# Substitutions in a Nanobody Directed at a PqqD Family Protein

The target is a PqqD family protein from an unclassified *Sphingomonas*; the sequence shown may be one domain of it. The best-known PqqD proteins bind the precursor peptide from which the cofactor PQQ is made.

Target sequence: MTITDDMMISQTGNALSTEIDGEAVLIGLETGRYFGLDSIGTEIWRRIEQPCRLDRLCTDLAEAFEGDPAMITAETRAFLALLVERDLARAA

The binder is a nanobody of 122 residues, numbered here sequentially along the chain.

Starting binder sequence: QVQLQESGGGLVQAGGSLRLSCAASGTINSIGKMGWYRQAPGKEREFVATITRDGITRYADSVKGRFTISRDNAKNTVYLQMNSLKPEDTAVYYCAVSVRTEGTPFLRDIYWGQGTQVTVSS

Predicted starting complex, target first:
């Protein structure tokens, strides 16, 4: 699935979440599958609790994290696409 | 796509030892962190120990110095050596492994075993 800059990204509500040592663990309510997020994934997860534009999200993450902004943006897009594929997030 | 087979649980007297094993099989590209958790009757599941692919270990304070986690990467197997066992160690012990999700470093699939009973009699 291709996610574009003007799309709003948000959690679907189809997962329970908890944090262990600052890293989220998600349980998909329909599948019962468990997913772990690293610290960066957990921060992205928190930021999409409410709808957020993809371009704004990537800009904010590039300012918040050390590293190459282009790489952060690319990895954020890949991660979000996988969350949408797993019905943990939606893009609209 | 990853199946976990736990073994080594059982009944043991206080002060005794047990060694738990958990072998991962199935469609495995690369297993990252492996660990052990436990759930005693009437309690929530709690962390016991984890070990990274590089061998970095972490332990719950309640087991530090008595339990040793190790892994054999060639066999995709994690072990928990439990020494100086106490009745409060009685629980169902669960193996957990994380498998890197292809396409992102930020997401991991977590698989759990069915658990093995450890009972420590006084």
């Amino acid at each position: 699935m291709t996610i574009t800059d003007d799309m709003m990204i948000s959690q679907t509500g189809n997962a329970l979440s908890t944090e262990i040592d600052g890293e989220a663990v998600l349980i998909g309510l329909e599948t019962g599958r468990y997913f772990g997020l690293d610290s960066i994934g957990t921060e992205i997860w928190r930021r999409i609790e409410q709808p957020c534009r993809l371009d704004r999200l990537c800009t904010d993450l590039a300012e918040a994290f050390e590293g190459d902004p282009a790489m952060i943006t690319a990895e954020t897009r890949a991660f979000l696409a996988l969350l949408v594929e797993r019905d943990l997030a939606r893009a609209a | 796509q990853v199946q976990l087979q736990e073994s080594g649980g059982g009944l043991v007297q206080a002060g005794g030892s047990l060694r738990l094993s958990c072998a991962a099989s199935g469609t495995i590209n690369s297993i990252g962190k492996m660990g052990w958790y436990r759930q005693a009757p009437g309690k929530e599941r709690e962390f016991v120990a984890t070990i990274t692919r590089d061998g970095i270990t972490r332990y719950a304070d309640s087991v530090k110095g008595r339990f040793t986690i190790s892994r054999d990467n060639a066999k995709n197997t994690v072990y928990l050596q439990m020494n100086s066992l106490k009745p409060e160690d009685t629980a169902v012990y669960y193996c957990a492994v994380s498998v890197r999700t292809e396409g992102t470093p930020f997401l991991r699939d977590i698989y759990w075993g069915q658990g093995t009973q450890v009972t420590v009699s006084s």

All structures here are computed, and each verdict comes from predicted interface quality, not from a measured affinity. Whether any of these designs binds in reality is unknown.

The site on the target combines strand residues (I20, E23, V25 and R33 to L37), helix residues (I40, G41 and several between E75 and R86) and the loop residues D21 and D38. It offers an apolar surface around F35, F79 and L82, bordered by charges of both signs. The starting binder meets it mainly with CDR3. L107 and F106 cover apolar surface, D109 pairs with the target's R33, and the backbones of F106, R108 and I110 hydrogen-bond to the target's D38, G36 and Y34. In CDR2, R58 forms a salt bridge with D21. Each mutant below is compared with the incumbent, the best design up to that point.

## 1. I110F

The interface with the target after I110F is predicted to be less stable than before, so the starting design remains the incumbent. I110, late in CDR3, lies against the target's V25, Y34, F35 and G36 and makes a backbone hydrogen bond to Y34. F110 is not placed with confidence, so its contacts cannot be read. The larger aromatic ring may simply fit poorly here.

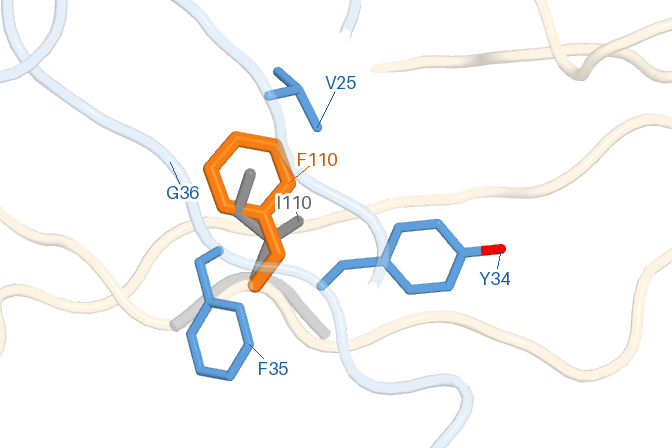
Close-up of I110F, with the old side chain in gray, the new one in orange and the target's V25, Y34, F35 and G36 in blue. These views use one predicted model apiece and draw its polar contacts as dashes; some don't hold up in repeat predictions, and the text doesn't count them.

## 2. R58V with F106H

Swapping in R58V and F106H is expected to leave a stronger binder of the target, and both substitutions are carried forward. R58 gives up its salt bridge with the target's D21, and V58 finds no steady partner. In CDR3, F106 covers D38, I40, G41, I44, E75 and F79. H106 keeps the backbone hydrogen bond to D38, adds another hydrogen bond to that residue, and still touches I40 and F79. T101 and L107 also gain contact with L82. Since the substitutions arrive together, neither can be credited alone.

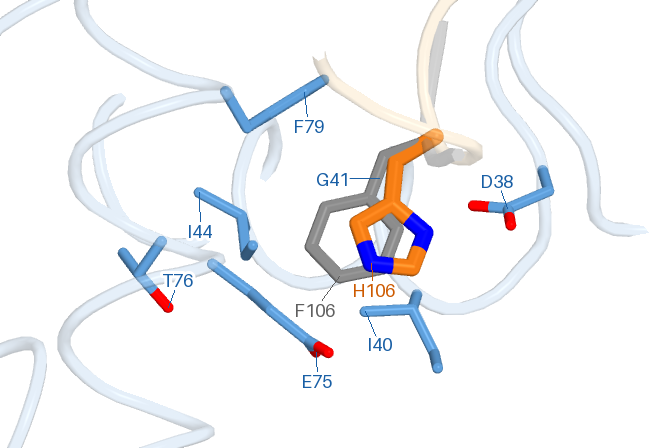
Close-up of F106H, with the target's D38, I40, G41, I44, E75, T76 and F79.

## 3. I110K

The predicted outcome of I110K for engagement of the target is a loss, and the incumbent stands. K110 keeps the backbone hydrogen bond to the target's Y34 and still lies against Y34, F35 and G36, even reaching V25. Elsewhere, L107 loses its contact with R86, and D109 its salt bridge with the same residue. A likely reason is that a charged side chain is poorly suited to a largely apolar patch.

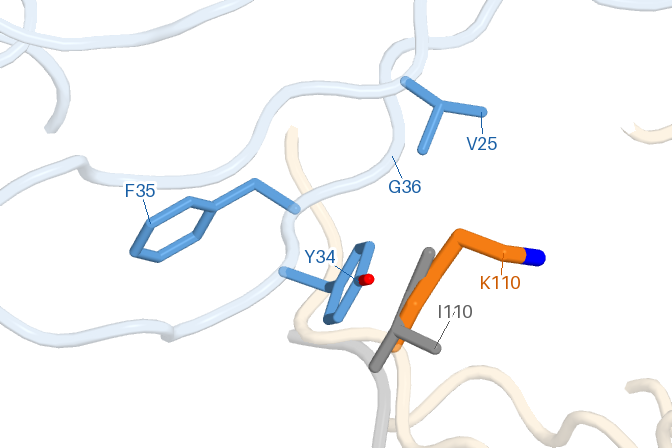
Close-up of I110K, with the target's V25, Y34, F35 and G36.

## 4. H106M

Following H106M, the target is predicted to be bound about as well as by the incumbent, which is retained. M106 loses the side-chain hydrogen bond to the target's D38 but keeps the backbone one, and it spreads over G41 and E75 as well as I40 and F79. L107 meanwhile loses contact with L37. Broader apolar contact plausibly compensates for the missing polar one.

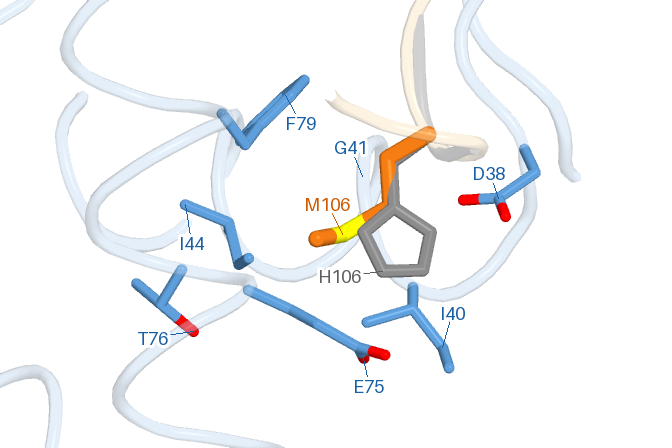
Close-up of H106M, with the target's D38, I40, G41, I44, E75, T76 and F79.

## 5. T101Q with I110M

The interface with the target after T101Q and I110M is predicted to be about as stable as before, and neither substitution is carried forward. At the start of CDR3, T101 touches the target's L82, whereas Q101 hydrogen-bonds to R86. M110 keeps I110's backbone hydrogen bond and its neighbors, and adds V25. Against this, D109 loses its salt bridge with R86. M, uncharged and flexible, seems compatible with the patch, although the pairing could hide opposing effects.

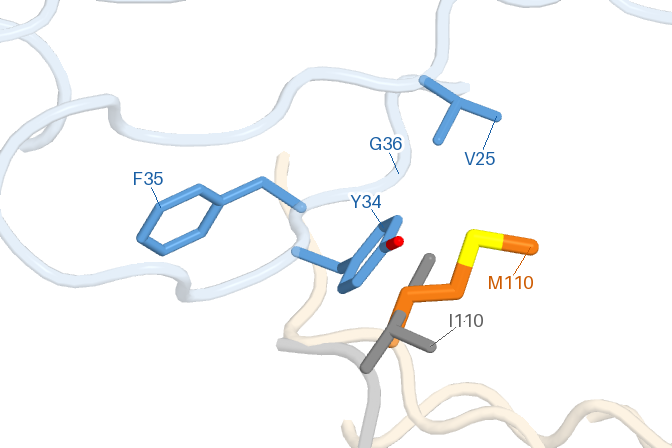
Close-up of I110M, with the target's V25, Y34, F35 and G36.

## 6. T104S

Swapping in T104S is expected to leave a much stronger binder of the target, and the mutant becomes the incumbent. T104, in CDR3, rests on the target's F79 and L82; S104 keeps only F79. The gains lie elsewhere: K33 in CDR1 forms a salt bridge with E23, F47 meets I20, and V58 meets D21. L107 loses L37, and D109 loses its salt bridge with R86. Perhaps the smaller side chain lets the binder settle more closely, but the local contacts alone do not explain so large a gain.

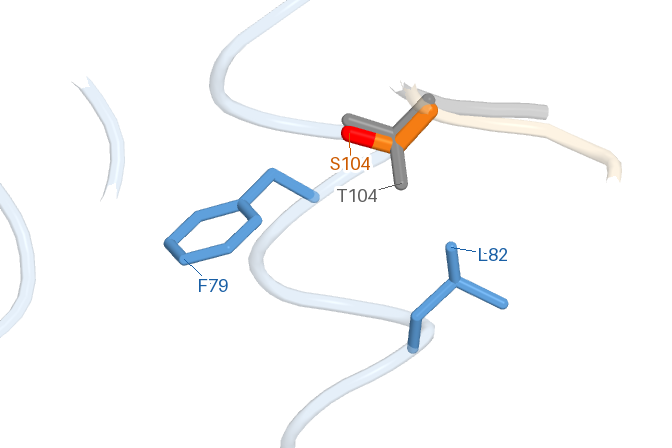
Close-up of T104S, with the target's F79 and L82.

## 7. L107K

The predicted outcome of L107K for engagement of the target is a heavy loss, and the incumbent stands. L107, central in CDR3, covers the target's F35, F79, L82 and R86; K107 retains only F35 and L82. The disturbance spreads, since D109 loses its salt bridge with R33 and I110 its backbone hydrogen bond to Y34. R108 gains a salt bridge with E23, evidently without compensating. A positive charge probably suits neither the apolar surface nor the nearby R86.

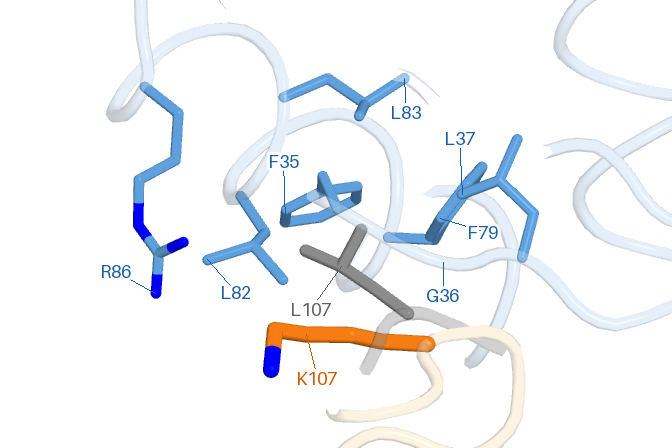
Close-up of L107K, with the target's F35, G36, L37, F79, L82, L83 and R86.

## 8. S104W with R108I

Following S104W and R108I, the target is predicted to be bound far worse than by the incumbent, which is kept. S104 touches the target's F79, and R108 makes a backbone hydrogen bond to G36. Neither new side chain is placed reliably. The large W may crowd a position held by a small residue, but the two substitutions cannot be separated.

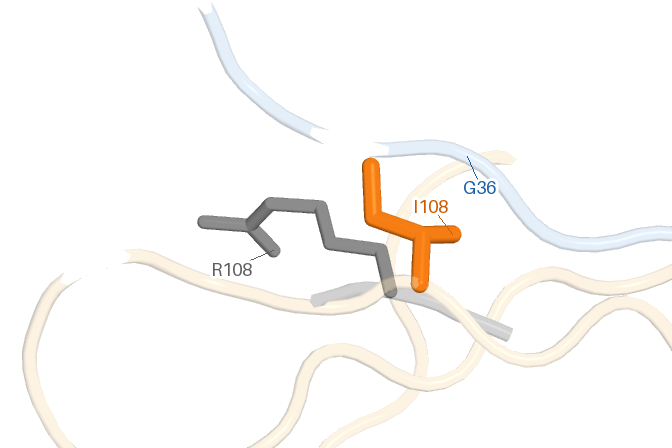
Close-up of R108I, with the target's G36.

## 9. I110W

The interface with the target after I110W is predicted to be far less stable than before, so I110 stays. W110 preserves the backbone hydrogen bond to the target's Y34 and the contacts with Y34 and F35, and D109 even regains a salt bridge with R86. Yet F47 loses I20, and V58 loses D21. The bulk of W may shift the binder away from that edge of the site.

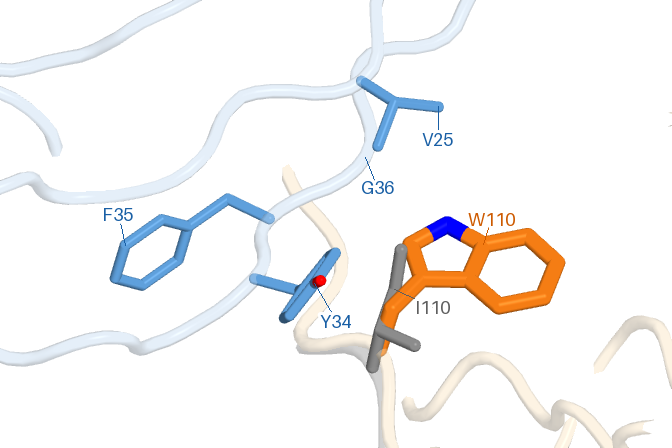
Close-up of I110W, with the target's V25, Y34, F35 and G36.

## 10. D109S

Swapping in D109S is expected to leave a weaker binder of the target, and the substitution is dropped. D109, in CDR3, forms a salt bridge with the target's R33. S109 makes only slight contact with R33, Y34 and F35. The simplest reading is that S has no negative charge to pair with R33.

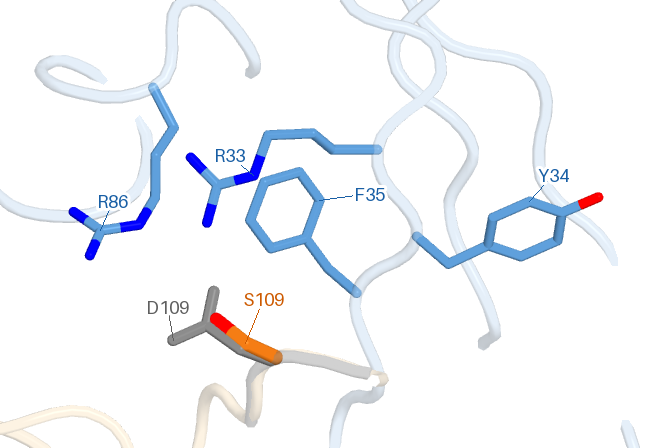
Close-up of D109S, with the target's R33, Y34, F35 and R86.

## 11. L107R

The predicted outcome of L107R for engagement of the target is a heavy loss, and L107 is retained. R107 keeps contact with the target's F35 and L82 but loses F79, and its positive charge sits close to that of R86. D109 again loses its salt bridge with R33, and I110 its backbone hydrogen bond to Y34. Repulsion from R86 probably contributes.

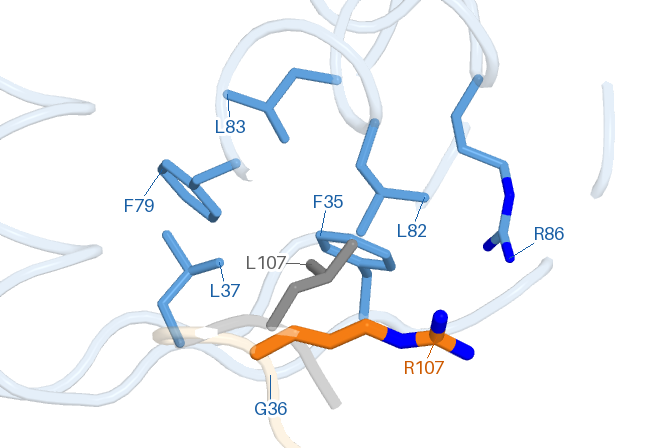
Close-up of L107R, with the target's F35, G36, L37, F79, L82, L83 and R86.

## 12. T101W with L107M

Following T101W and L107M, the target is predicted to be bound far worse than by the incumbent, which remains in place. W101 touches the target's L82 and adds R86. M107 keeps F35, F79 and L82, gains L37 and L83, and loses R86. Farther away, F47 loses I20 and V58 loses D21. The contacts at the substituted positions do not explain the result, nor can it be assigned to either substitution.

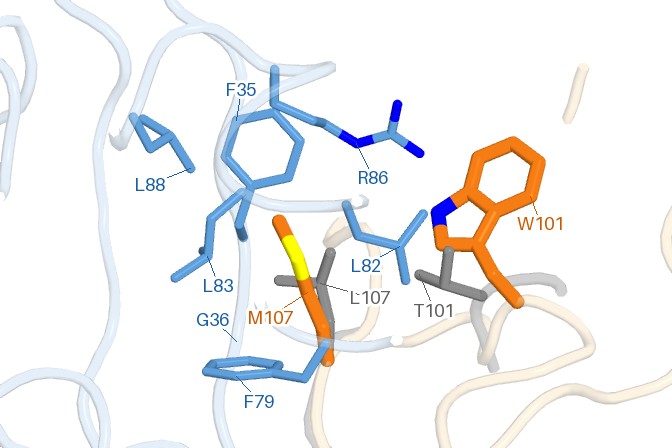
Close-up of L107M and T101W, with the target's F35, G36, F79, L82, L83, R86 and L88.

## 13. I110S

The interface with the target after I110S is predicted to be far less stable than before, and the incumbent is unchanged. S110 keeps the backbone hydrogen bond to the target's Y34 but no longer reaches F35. K33 also loses its salt bridge with E23, and V58 its contact with D21. A small, polar side chain probably leaves the apolar patch poorly covered.

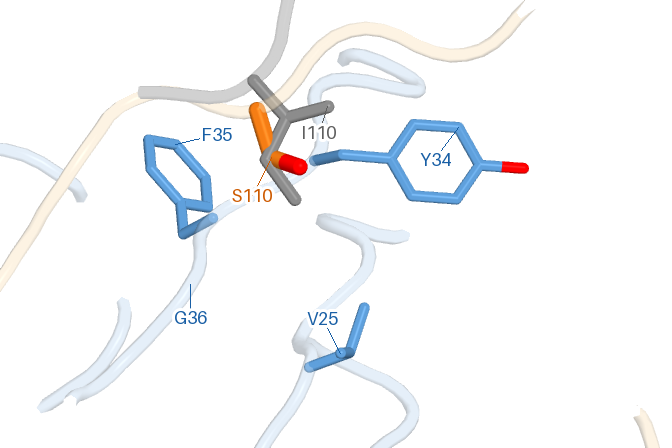
Close-up of I110S, with the target's V25, Y34, F35 and G36.

## 14. S104E

Swapping in S104E is expected to leave a weaker binder of the target, and S104 is kept. E104 still touches the target's F79 and adds L82, so contact is not what is missing. More likely, a charged side chain is costly against these two apolar residues.

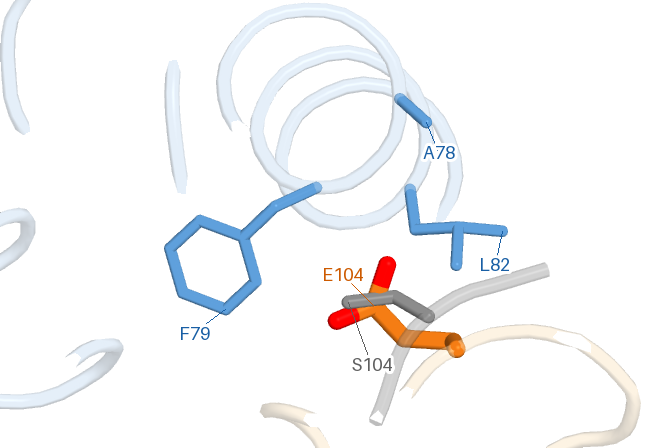
Close-up of S104E, with the target's A78, F79 and L82.

## 15. R108F

The predicted outcome of R108F for engagement of the target is an improvement, and the mutant becomes the incumbent. R108 contributes only its backbone hydrogen bond to the target's G36. F108 keeps that bond and also lays its side chain against G36. The added apolar contact is a plausible source of the gain.

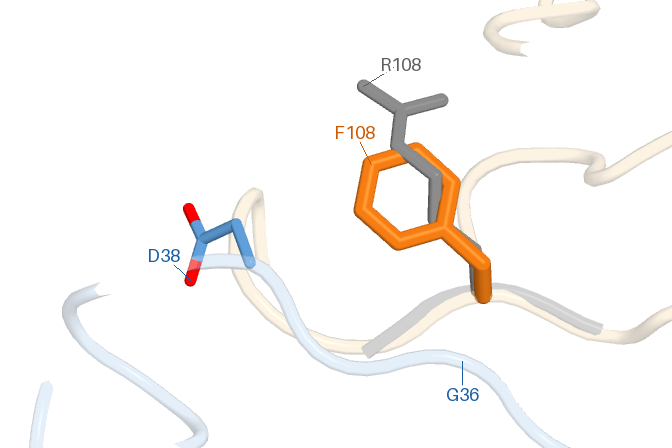
Close-up of R108F, with the target's G36 and D38.

## 16. P105R

Following P105R, the target is predicted to be bound about as well as by the incumbent, and P105 is retained. Both P105 and R105 make only marginal contact with the target's D38, while H106 gains G41. A side chain with so little contact would be expected to matter little.

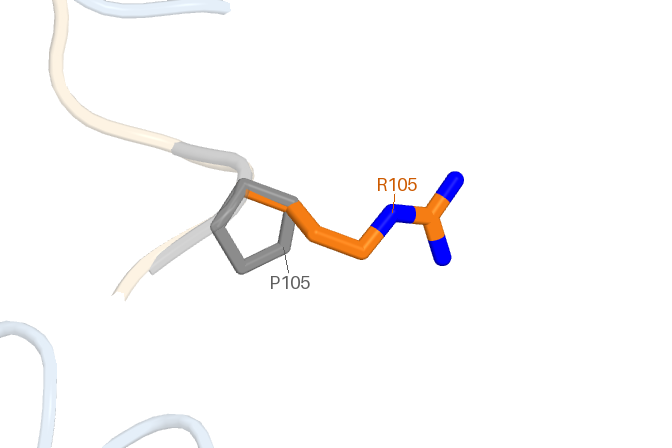
Close-up of P105R, where no target residue is close enough to be drawn.

## The final design and what the target wants

The best design is thus the mutant from section 15, which carries R58V, F106H, T104S and R108F. It is predicted to be a far better binder than the starting design.

Final binder sequence: QVQLQESGGGLVQAGGSLRLSCAASGTINSIGKMGWYRQAPGKEREFVATITRDGITVYADSVKGRFTISRDNAKNTVYLQMNSLKPEDTAVYYCAVSVRTEGSPHLFDIYWGQGTQVTVSS

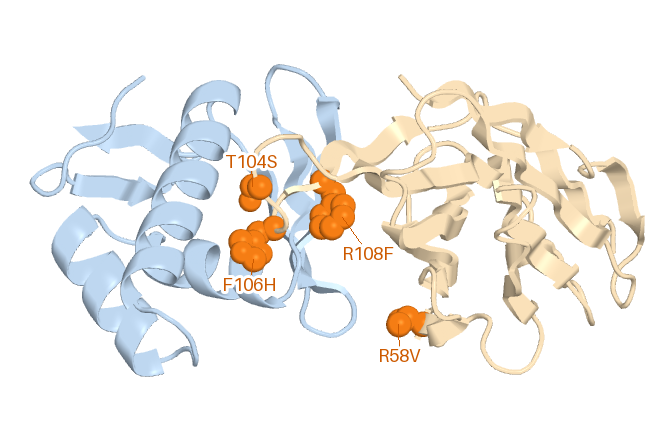
The whole final complex, with the target in pale blue, the binder in pale orange and the side chains that differ from the start as orange spheres.

The predictions favor a CDR3 that places apolar side chains over the target's apolar surface and matches charge at its borders. Position 107 calls for L: K and R both fare far worse near R86, while M remains unresolved because it was tried only with T101W. Position 110 favors I; F, W, S and K all lose, and M appears tolerable, though only in company with T101Q. At 109, a negative charge opposite R33 is favored over S.

Position 104 favors a small residue, with S ahead of T and E; W is discouraged only provisionally, having been tested alongside R108I. At 108, F improves on R beside G36. Position 106 accepts H or M equally, so a side-chain hydrogen bond to D38 seems dispensable, and 105 tolerates P or R. The benefit of V58 is uncertain because it arrived with H106. In the final model, K33 pairs with E23, and F47 and V58 rest on I20, but positions 33 and 47 were never varied.

Above all, the predictions advise against charge over the apolar patch and against bulk at 110. They also warn that keeping or adding contacts does not guarantee a better interface.